# Refining a nanobody against a bacterial DUF4286 protein

The target is a bacterial protein containing a DUF4286 domain, and the sequence used may cover just one domain of it. The site combines a helical surface with a neighboring β-strand, and presents both hydrophobic and charged side chains.

Target sequence: MIGGVVLYVVSCAFTDPAVAEAWVAWLRDGHLAEVCAAGARDAQVFRIDGDALRYDVHYRFGSRAAFERYLAEAAPRLRAEGLRRFPTALGLTYTRWVGEPVARVP

Starting nanobody (VHH): QVQLQESGGGLVQAGGSLRLSCAASGSILSIDGSGWYRQAPGKQRELVAHSETGGSPDYADSVKGRFTISRDNAKNTVYLQMNSLKPEDTAVYYCNALVRLNRWYWDEYWGQGTQVTVSS

This is the structural model for those sequences.
Amino acid sequence: MIGGVVLYVVSCAFTDPAVAEAWVAWLRDGHLAEVCAAGARDAQVFRIDGDALRYDVHYRFGSRAAFERYLAEAAPRLRAEGLRRFPTALGLTYTRWVGEPVARVP
Amino acid sequence: QVQLQESGGGLVQAGGSLRLSCAASGSILSIDGSGWYRQAPGKQRELVAHSETGGSPDYADSVKGRFTISRDNAKNTVYLQMNSLKPEDTAVYYCNALVRLNRWYWDEYWGQGTQVTVSS
Repeated sequence: MIGGVVLYVVSCAFTDPAVAEAWVAWLRDGHLAEVCAAGARDAQVFRIDGDALRYDVHYRFGSRAAFERYLAEAAPRLRAEGLRRFPTALGLTYTRWVGEPVARVP
Repeated sequence: QVQLQESGGGLVQAGGSLRLSCAASGSILSIDGSGWYRQAPGKQRELVAHSETGGSPDYADSVKGRFTISRDNAKNTVYLQMNSLKPEDTAVYYCNALVRLNRWYWDEYWGQGTQVTVSS
């Protein structure tokens, strides 16, 4: 039984390495934990290989319902806090997506 | 594809008011967050106001009490009401939005900008 779990990805590209470093520190030092307190089972940040300075944050939610509840109830406040600290005019470019597992090898 | 189009800029005397609009076109599910930025000549672009669905608006200190961000979700349009305008508010104003395109995907868009000029 693979259904139910949701992978939520927040991808951000940066033009300024110092902004990226501060953003990752902010995630590590509190923001990831706040998203987990709001319903994510875990969170992991990846530096994505390539020419662009880009990071993906992977959040796993235990169900679609938990994810949609997070979006409705916690995400607006948490996103607003992030935008106050890191306005996108500083060179951040966001995209986001969700997926469900369809296969796994233990 | 989704595009944001600003309007409502122009020339206004100090103390006057303007209302900027930012209309999203294209196939979208919702606007989940939006903001206004401005850039004066020789200066960096700065946040003026932002609002997330379900949250309270935030404003830059320099505009607090004078500017109001709002949204009409039925029209997919974001507004900036600018009152008590000062020459220091002269800038190109840009709209920015986090748009939910469907159940699975969001992307971020910028408008082309609209000039606001406040004369003394």

All structures and outcomes here are computed, so every statement about binding is a prediction, not a measurement. Residues are numbered sequentially along each chain, without an antibody numbering scheme.

At the start, the binder's CDR2 faces the target's helical surface, its CDR3 runs along the strand, and its framework residues Y37 and R45 meet target A89. Each candidate carries one or more swaps in the binder and is compared with the incumbent, the best design so far.

## W104L

Adding W104L to the binder should make binding weaker. In CDR3, W104 rests against target V98 and forms a backbone hydrogen bond with it. Leucine could make the same bond, but the candidate cannot be placed reliably on the target. The large aromatic side chain may help hold this part of the loop in position. The starting design remains the incumbent.

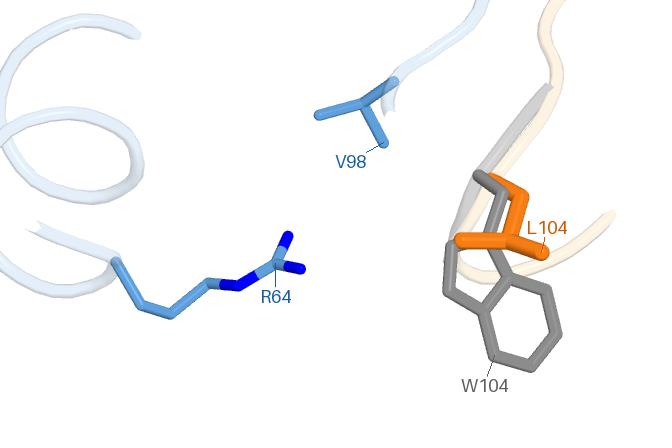
W104L near target R64 and V98, with the old side chain in gray, the new one in orange and target residues in blue. Dashes in these pictures mark polar contacts in a single prediction; the discussion ignores those that don't recur across predictions.

## D32N

The predicted consequence of D32N is greatly weakened binding. D32, in CDR1, only grazes target R79, yet replacing it with a neutral amide leaves the binding mode uncertain. So faint a contact does not explain the loss, although the negative charge could matter near an arginine. The swap is dropped.

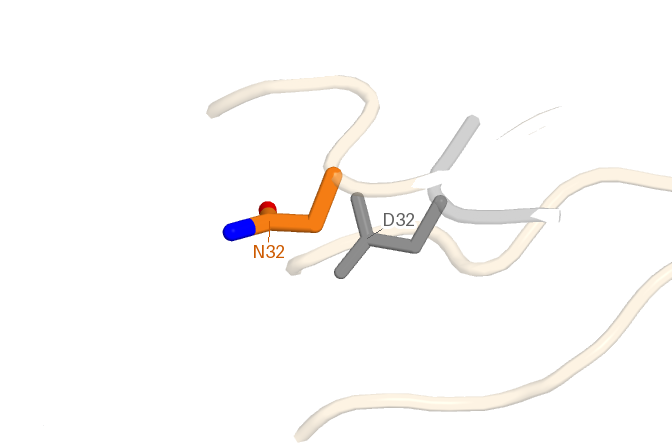
The D32N swap, with no target residue close enough to be drawn.

## Y105W/W106K

Y105W/W106K is probably a much worse binder, according to the model. In CDR3, Y105 hydrogen-bonds to target T95 and leans on target W97. W106 sits among target Y8, F67, L71, R96 and W97, while its backbone bonds to the strand.

The candidate has no dependable placement. Putting a charged lysine into largely hydrophobic surroundings is the likelier cause, but the two swaps cannot be separated here. Neither is kept.

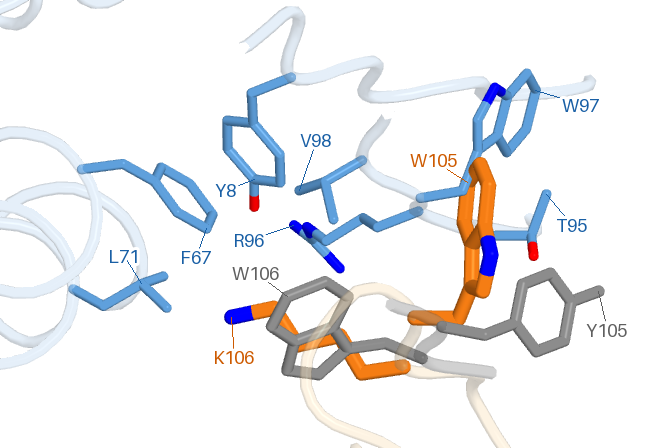
Y105W/W106K laid onto the incumbent's pose, with target Y8, F67, L71 and T95 through V98.

## D58P/R100E

D58P/R100E is predicted to weaken binding sharply. D58, in CDR2, forms a salt bridge with target R84, and R100, in CDR3, forms one with target E68. Proline removes the first charge and constrains the backbone, while glutamate reverses the second. Either could explain why the model no longer settles on a complex. The incumbent stands.

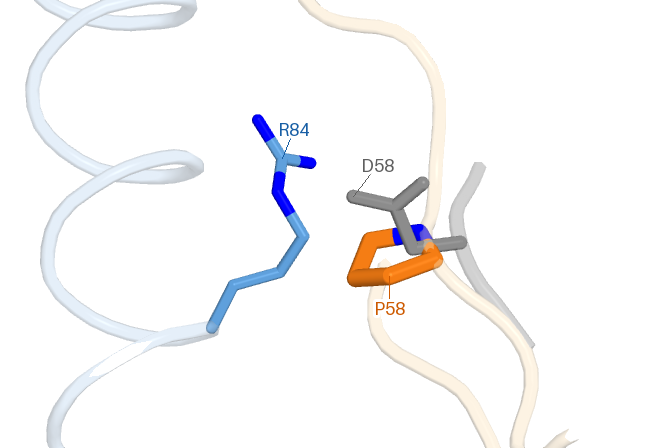
D58P laid onto the incumbent's pose, beside target R84.

## E52I

Introducing E52I should loosen binding. E52, in CDR2, lies against target P76, R79 and A80 and forms a salt bridge with that arginine. Isoleucine offers nonpolar surface but cannot pair with a charge, and the candidate's position becomes uncertain. This suggests that the carboxylate is worth more here than extra hydrophobicity, and E52 stays.

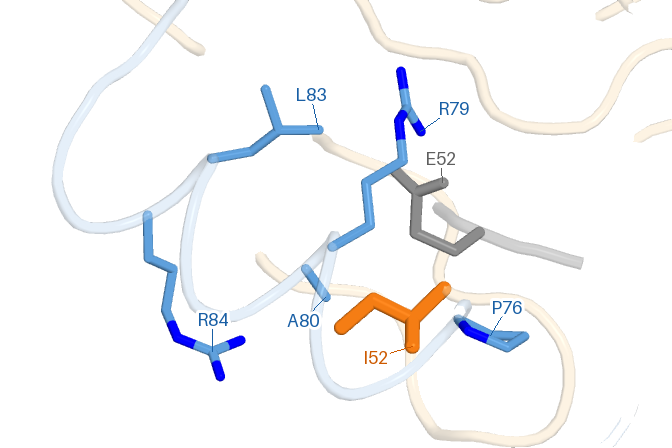
E52I laid onto the incumbent's pose, with target P76, R79, A80, L83 and R84.

## G54Y/D58A

The expected result of G54Y/D58A is much weaker binding. Both positions are in CDR2, where G54 just brushes target P76 and D58 pairs with target R84. No trustworthy complex emerges. Alanine cannot make the salt bridge, and tyrosine adds considerable bulk, so the loss cannot be assigned to one swap. Both are discarded.

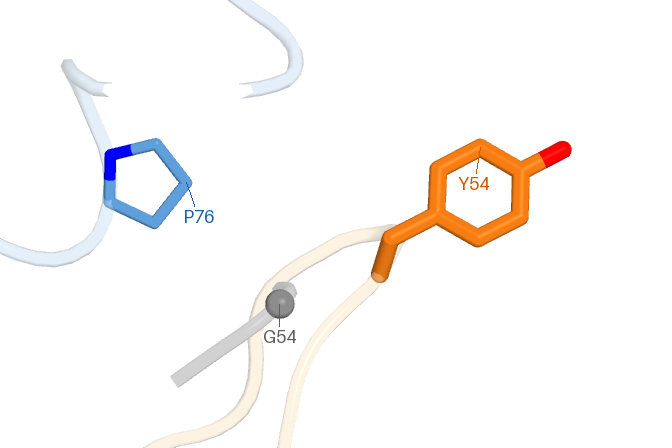
G54Y beside target P76.

## G54R

G54R is predicted to be a much better binder. Where glycine hardly reaches target P76, arginine lies along target E73 and P76 and hydrogen-bonds to the backbone of target A72. Its long side chain appears to cover helical surface that CDR2 had left bare.

Elsewhere, binder E52 loses contact with target A80, and binder R100 comes near the like-charged target R64. The gain seems to outweigh both, and this candidate becomes the incumbent.

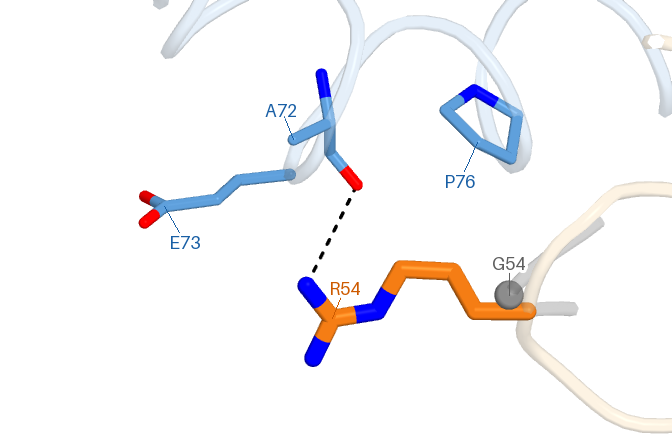
G54R with target A72, E73 and P76.

## W104Y/E108M

W104Y/E108M greatly improves predicted binding. In CDR3, Y104 keeps the backbone bond to target V98 but gives up tryptophan's packing against it. E108 had hydrogen-bonded to target T88 and to the backbone of target Y94. M108 instead nestles against target T88, T93 and Y94, and bonds to the last of these backbone to backbone.

The surrounding interface shifts too. Binder N96 gains a hydrogen bond to target T88, while framework Y37 and W110 reach target P87 and A89, respectively. Binder R100 loses both its salt bridge to target E68 and its close approach to target R64, and binder Y105 loses its bond to target T95.

A flexible, nonpolar methionine plausibly suits this surface better than a charged glutamate, but the credit belongs to the pair. Both swaps join G54R in the new incumbent.

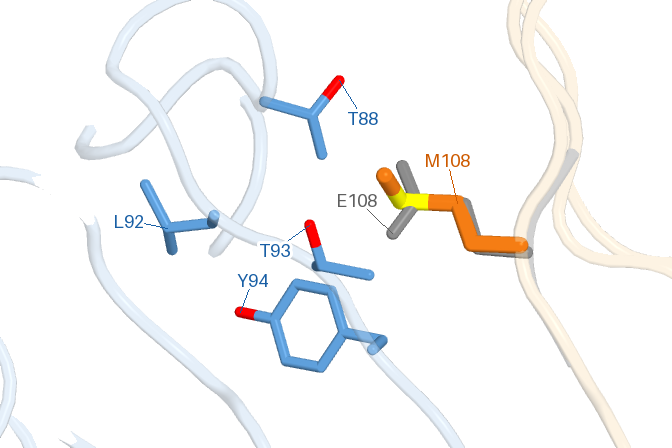
E108M with target T88, L92, T93 and Y94.

## Y105K

Adding Y105K should make little difference to binding. Lysine lies against target W97 as tyrosine does, probably using the hydrocarbon part of its side chain, and binder W106 regains a backbone hydrogen bond to target T95. An aromatic ring therefore seems optional at this CDR3 position. With no clear gain, the incumbent keeps Y105.

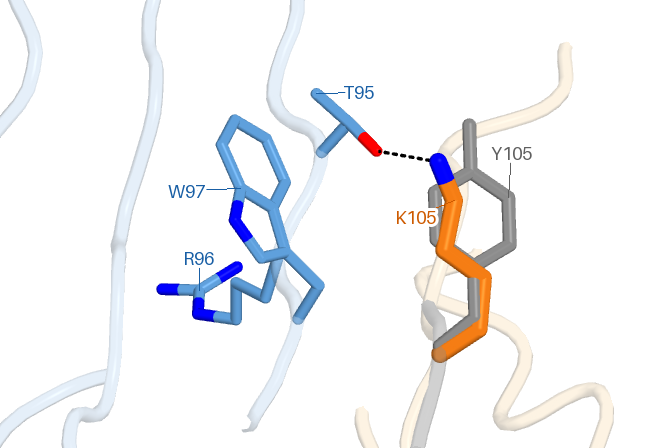
Y105K with target T95, R96 and W97.

## W106R

The modeled consequence of W106R is severely weakened binding. In the incumbent, W106 fits among target Y8, L71, R96, W97 and V98, and shares a backbone hydrogen bond with target R96. With arginine, no reliable arrangement is found.

This single swap shows how much the prediction depends on this CDR3 position. Arginine probably cannot replace the broad indole ring, and it brings a positive charge close to target R96. W106 is retained.

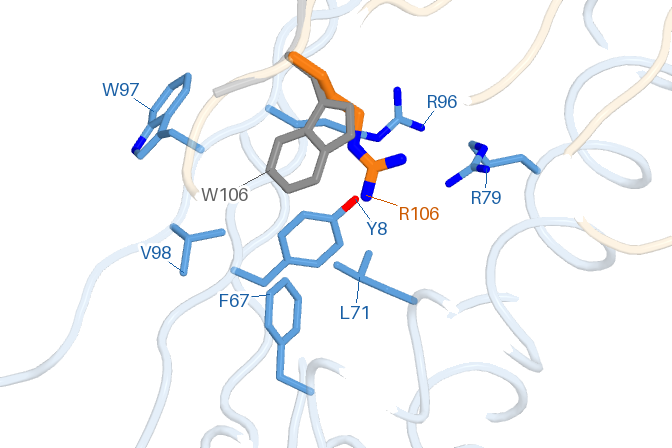
W106R laid onto the incumbent's pose, with target Y8, F67, L71, R79, R96, W97 and V98.

## D32Y/E52L

D32Y/E52L is likely a far poorer binder in the model. It removes both acidic residues near target R79: D32 in CDR1, which skims it, and E52 in CDR2, which forms the salt bridge and also contacts target P76. The candidate cannot be docked with confidence. This agrees with the earlier single swaps at both positions, without showing which matters more. The incumbent is unchanged.

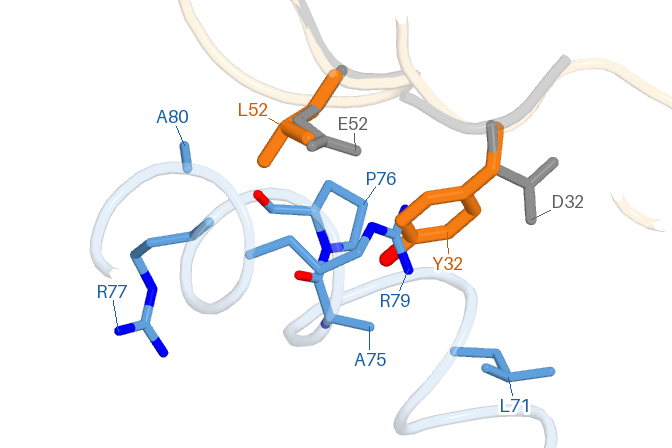
D32Y/E52L laid onto the incumbent's pose, with target residues including L71, P76, R79 and A80.

## H50I/D58V

H50I/D58V weakens predicted binding substantially. In CDR2, H50 rests on target L83, while D58 both touches target R84 and pairs with its charge. The candidate's binding mode is unresolved. Isoleucine might seem a reasonable neighbor for a leucine, but its shape differs from histidine's, and valine forfeits the salt bridge. Either could be responsible, and neither is carried forward.

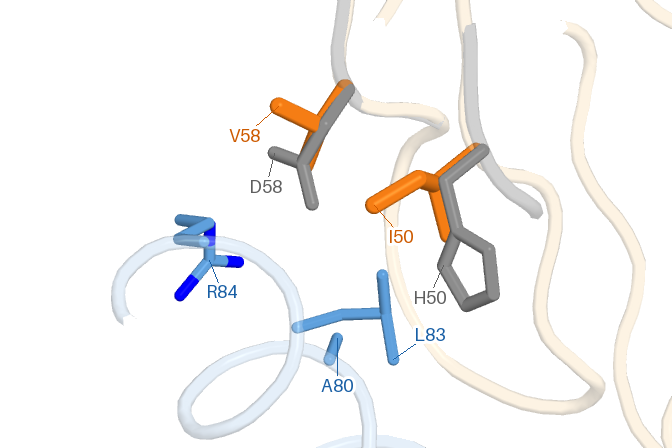
H50I/D58V laid onto the incumbent's pose, with target A80, L83 and R84.

## M108L

Making the swap M108L should leave binding much weaker. M108, in CDR3, fits against target T88, T93 and Y94. Leucine is similar in size and hydrophobicity, yet the model cannot position this candidate reliably. Shape is a plausible reason, since branched leucine may not follow the path of methionine's slender chain. The incumbent keeps M108.

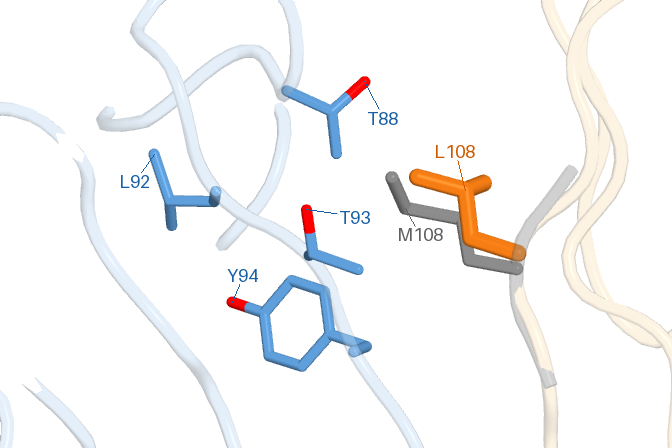
M108L laid onto the incumbent's pose, with target T88, L92, T93 and Y94.

## L98T/M108V

The computed effect of L98T/M108V is a large loss of binding. Binder L98, in CDR3, contacts target R79 and R96, spanning helix and strand, while M108 lies against the strand and target T88. Both replacements are shorter and β-branched, and no convincing complex results. Lost packing is a reasonable inference, though the share due to L98T is unknown. Both swaps are set aside.

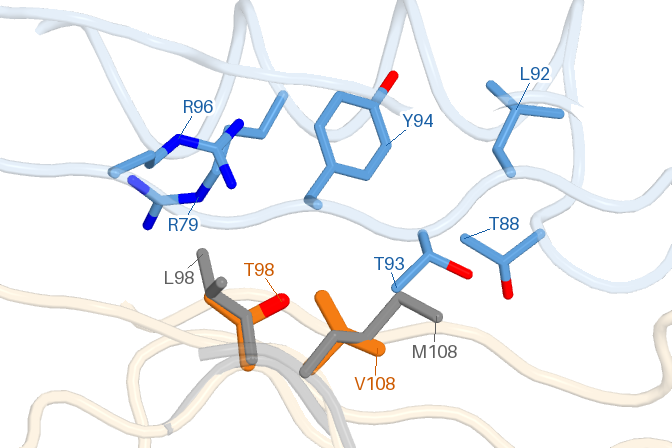
L98T/M108V laid onto the incumbent's pose, with target R79, T88, L92, T93, Y94 and R96.

## R54G/Y104W

R54G/Y104W is predicted to be a worse binder. It restores two starting residues, leaving E108M as the only difference from the original nanobody. In CDR2, glycine loses the hydrogen bond to target A72 and most of the contact with target P76. In CDR3, tryptophan keeps the backbone bond to target V98.

Binder D32 gains a backbone hydrogen bond to target R79, and binder H50 gains contact with target A80, but these apparently do not compensate. The contacts point toward position 54, although the reversions are not tested separately. The incumbent holds.

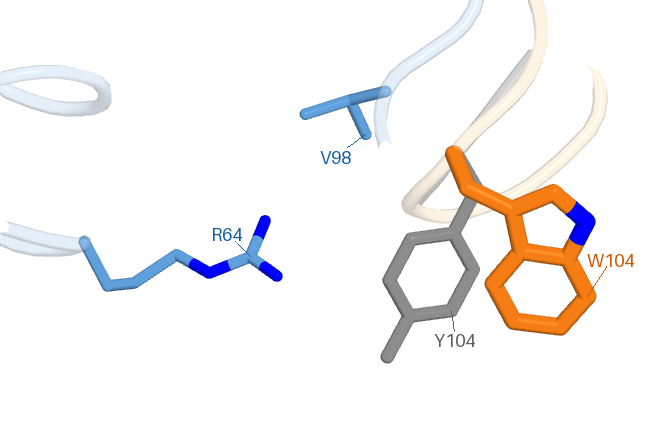
Y104W with target R64 and V98.

## H50E

H50E is expected to weaken binding markedly. In CDR2, histidine's contact with target L83 gives way to a salt bridge between glutamate and target R84, and the nanobody adopts a different pose. Binder D58 already pairs with that arginine in the incumbent, so a second acid may compete with it. A new salt bridge is not necessarily a net gain, and H50 stays.

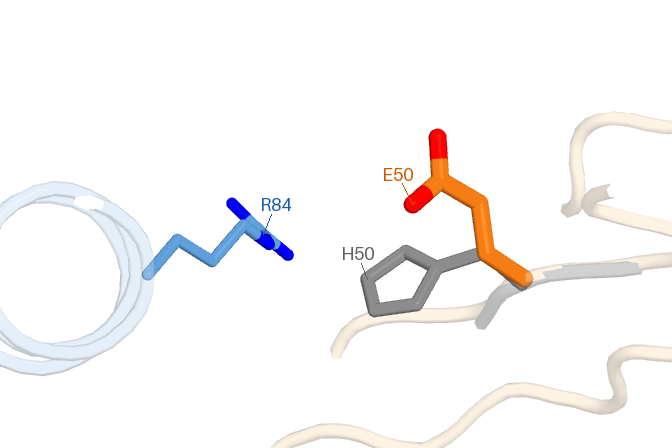
H50E beside target R84, with the incumbent laid onto the candidate's pose.

## Y104L/W106D

Adding Y104L/W106D should make binding far weaker. The swaps remove two aromatic side chains from the CDR3 segment whose backbone bonds to target R96 and V98, and the complex becomes uncertain. Aspartate is small and charged, an unlikely match for target Y8, L71 and W97. Leucine at 104 has already fared poorly alone, so both may contribute. Neither is adopted.

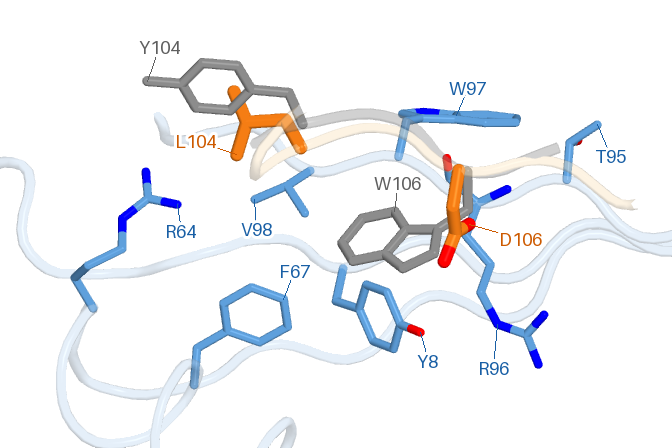
Y104L/W106D laid onto the incumbent's pose, with target Y8, R64, F67 and T95 through V98.

## R54L/Y105F

The predicted consequence of R54L/Y105F is essentially preserved binding. In CDR2, leucine gives up the hydrogen bond to target A72 but lies against target E73 and P76. In CDR3, phenylalanine makes only glancing contact with target T95, R96 and W97.

Unless the two effects cancel, covering the helix may matter more at position 54 than arginine's charge or hydrogen bond, and position 105 again looks tolerant. The incumbent stays in place.

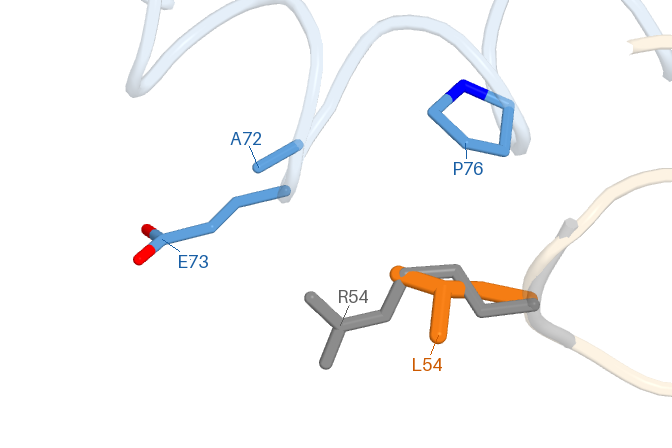
R54L with target A72, E73 and P76.

## D32I/T53R

D32I/T53R is probably a much worse binder by the model's estimate. D32, in CDR1, lies at the fringe of target R79, and T53, in CDR2, lightly touches target P76 and R79. The candidate finds no well-defined placement. These faint contacts explain little, but removing an acid and adding a base could make the approach to that arginine unfavorable. Both swaps are dropped.

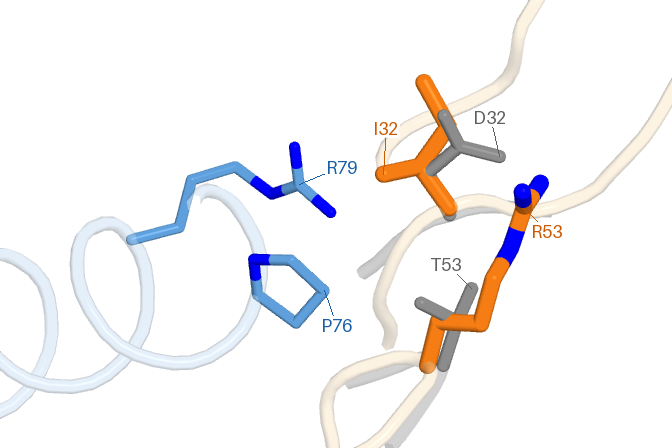
D32I/T53R laid onto the incumbent's pose, with target P76 and R79.

## The resulting design

The best design overall carries G54R/W104Y/E108M. It is predicted to bind far better than the starting nanobody, and its interface is modeled with confidence.

Final nanobody: QVQLQESGGGLVQAGGSLRLSCAASGSILSIDGSGWYRQAPGKQRELVAHSETRGSPDYADSVKGRFTISRDNAKNTVYLQMNSLKPEDTAVYYCNALVRLNRYYWDMYWGQGTQVTVSS

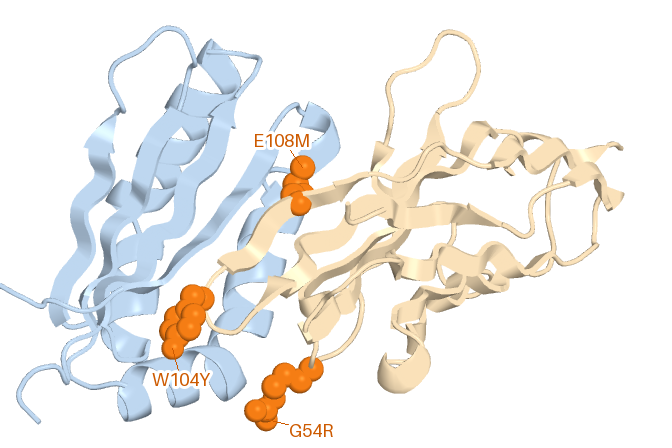
The whole final complex, with the target in pale blue, the binder in pale orange and the side chains that differ from the start as orange spheres.

## What this target wants from a binder

Along the target's strand, the predictions favor a CDR3 that makes backbone hydrogen bonds to target Y94, R96 and V98. They favor tryptophan at binder position 106, against target Y8, L71 and W97, and slender methionine at 108, against target T88, T93 and Y94. An aromatic residue is preferred at 104, whereas 105 accepts tyrosine, lysine or, in a paired swap, phenylalanine. Binder Y37, R45, N96 and W110 cover the region around target T88 and A89, but are never varied.

On the helical surface, the predictions favor acids facing the target's arginines: binder E52 and nearby D32 for target R79, and binder D58 for target R84, though D58 is only changed in pairs. They also favor keeping binder H50 against target L83 and giving position 54 a side chain that reaches target P76, such as arginine or apparently leucine.

The predictions disfavor charged replacements for binder W106, branched side chains at 108, an acid at 50, and loss of the acids that face the target's arginines.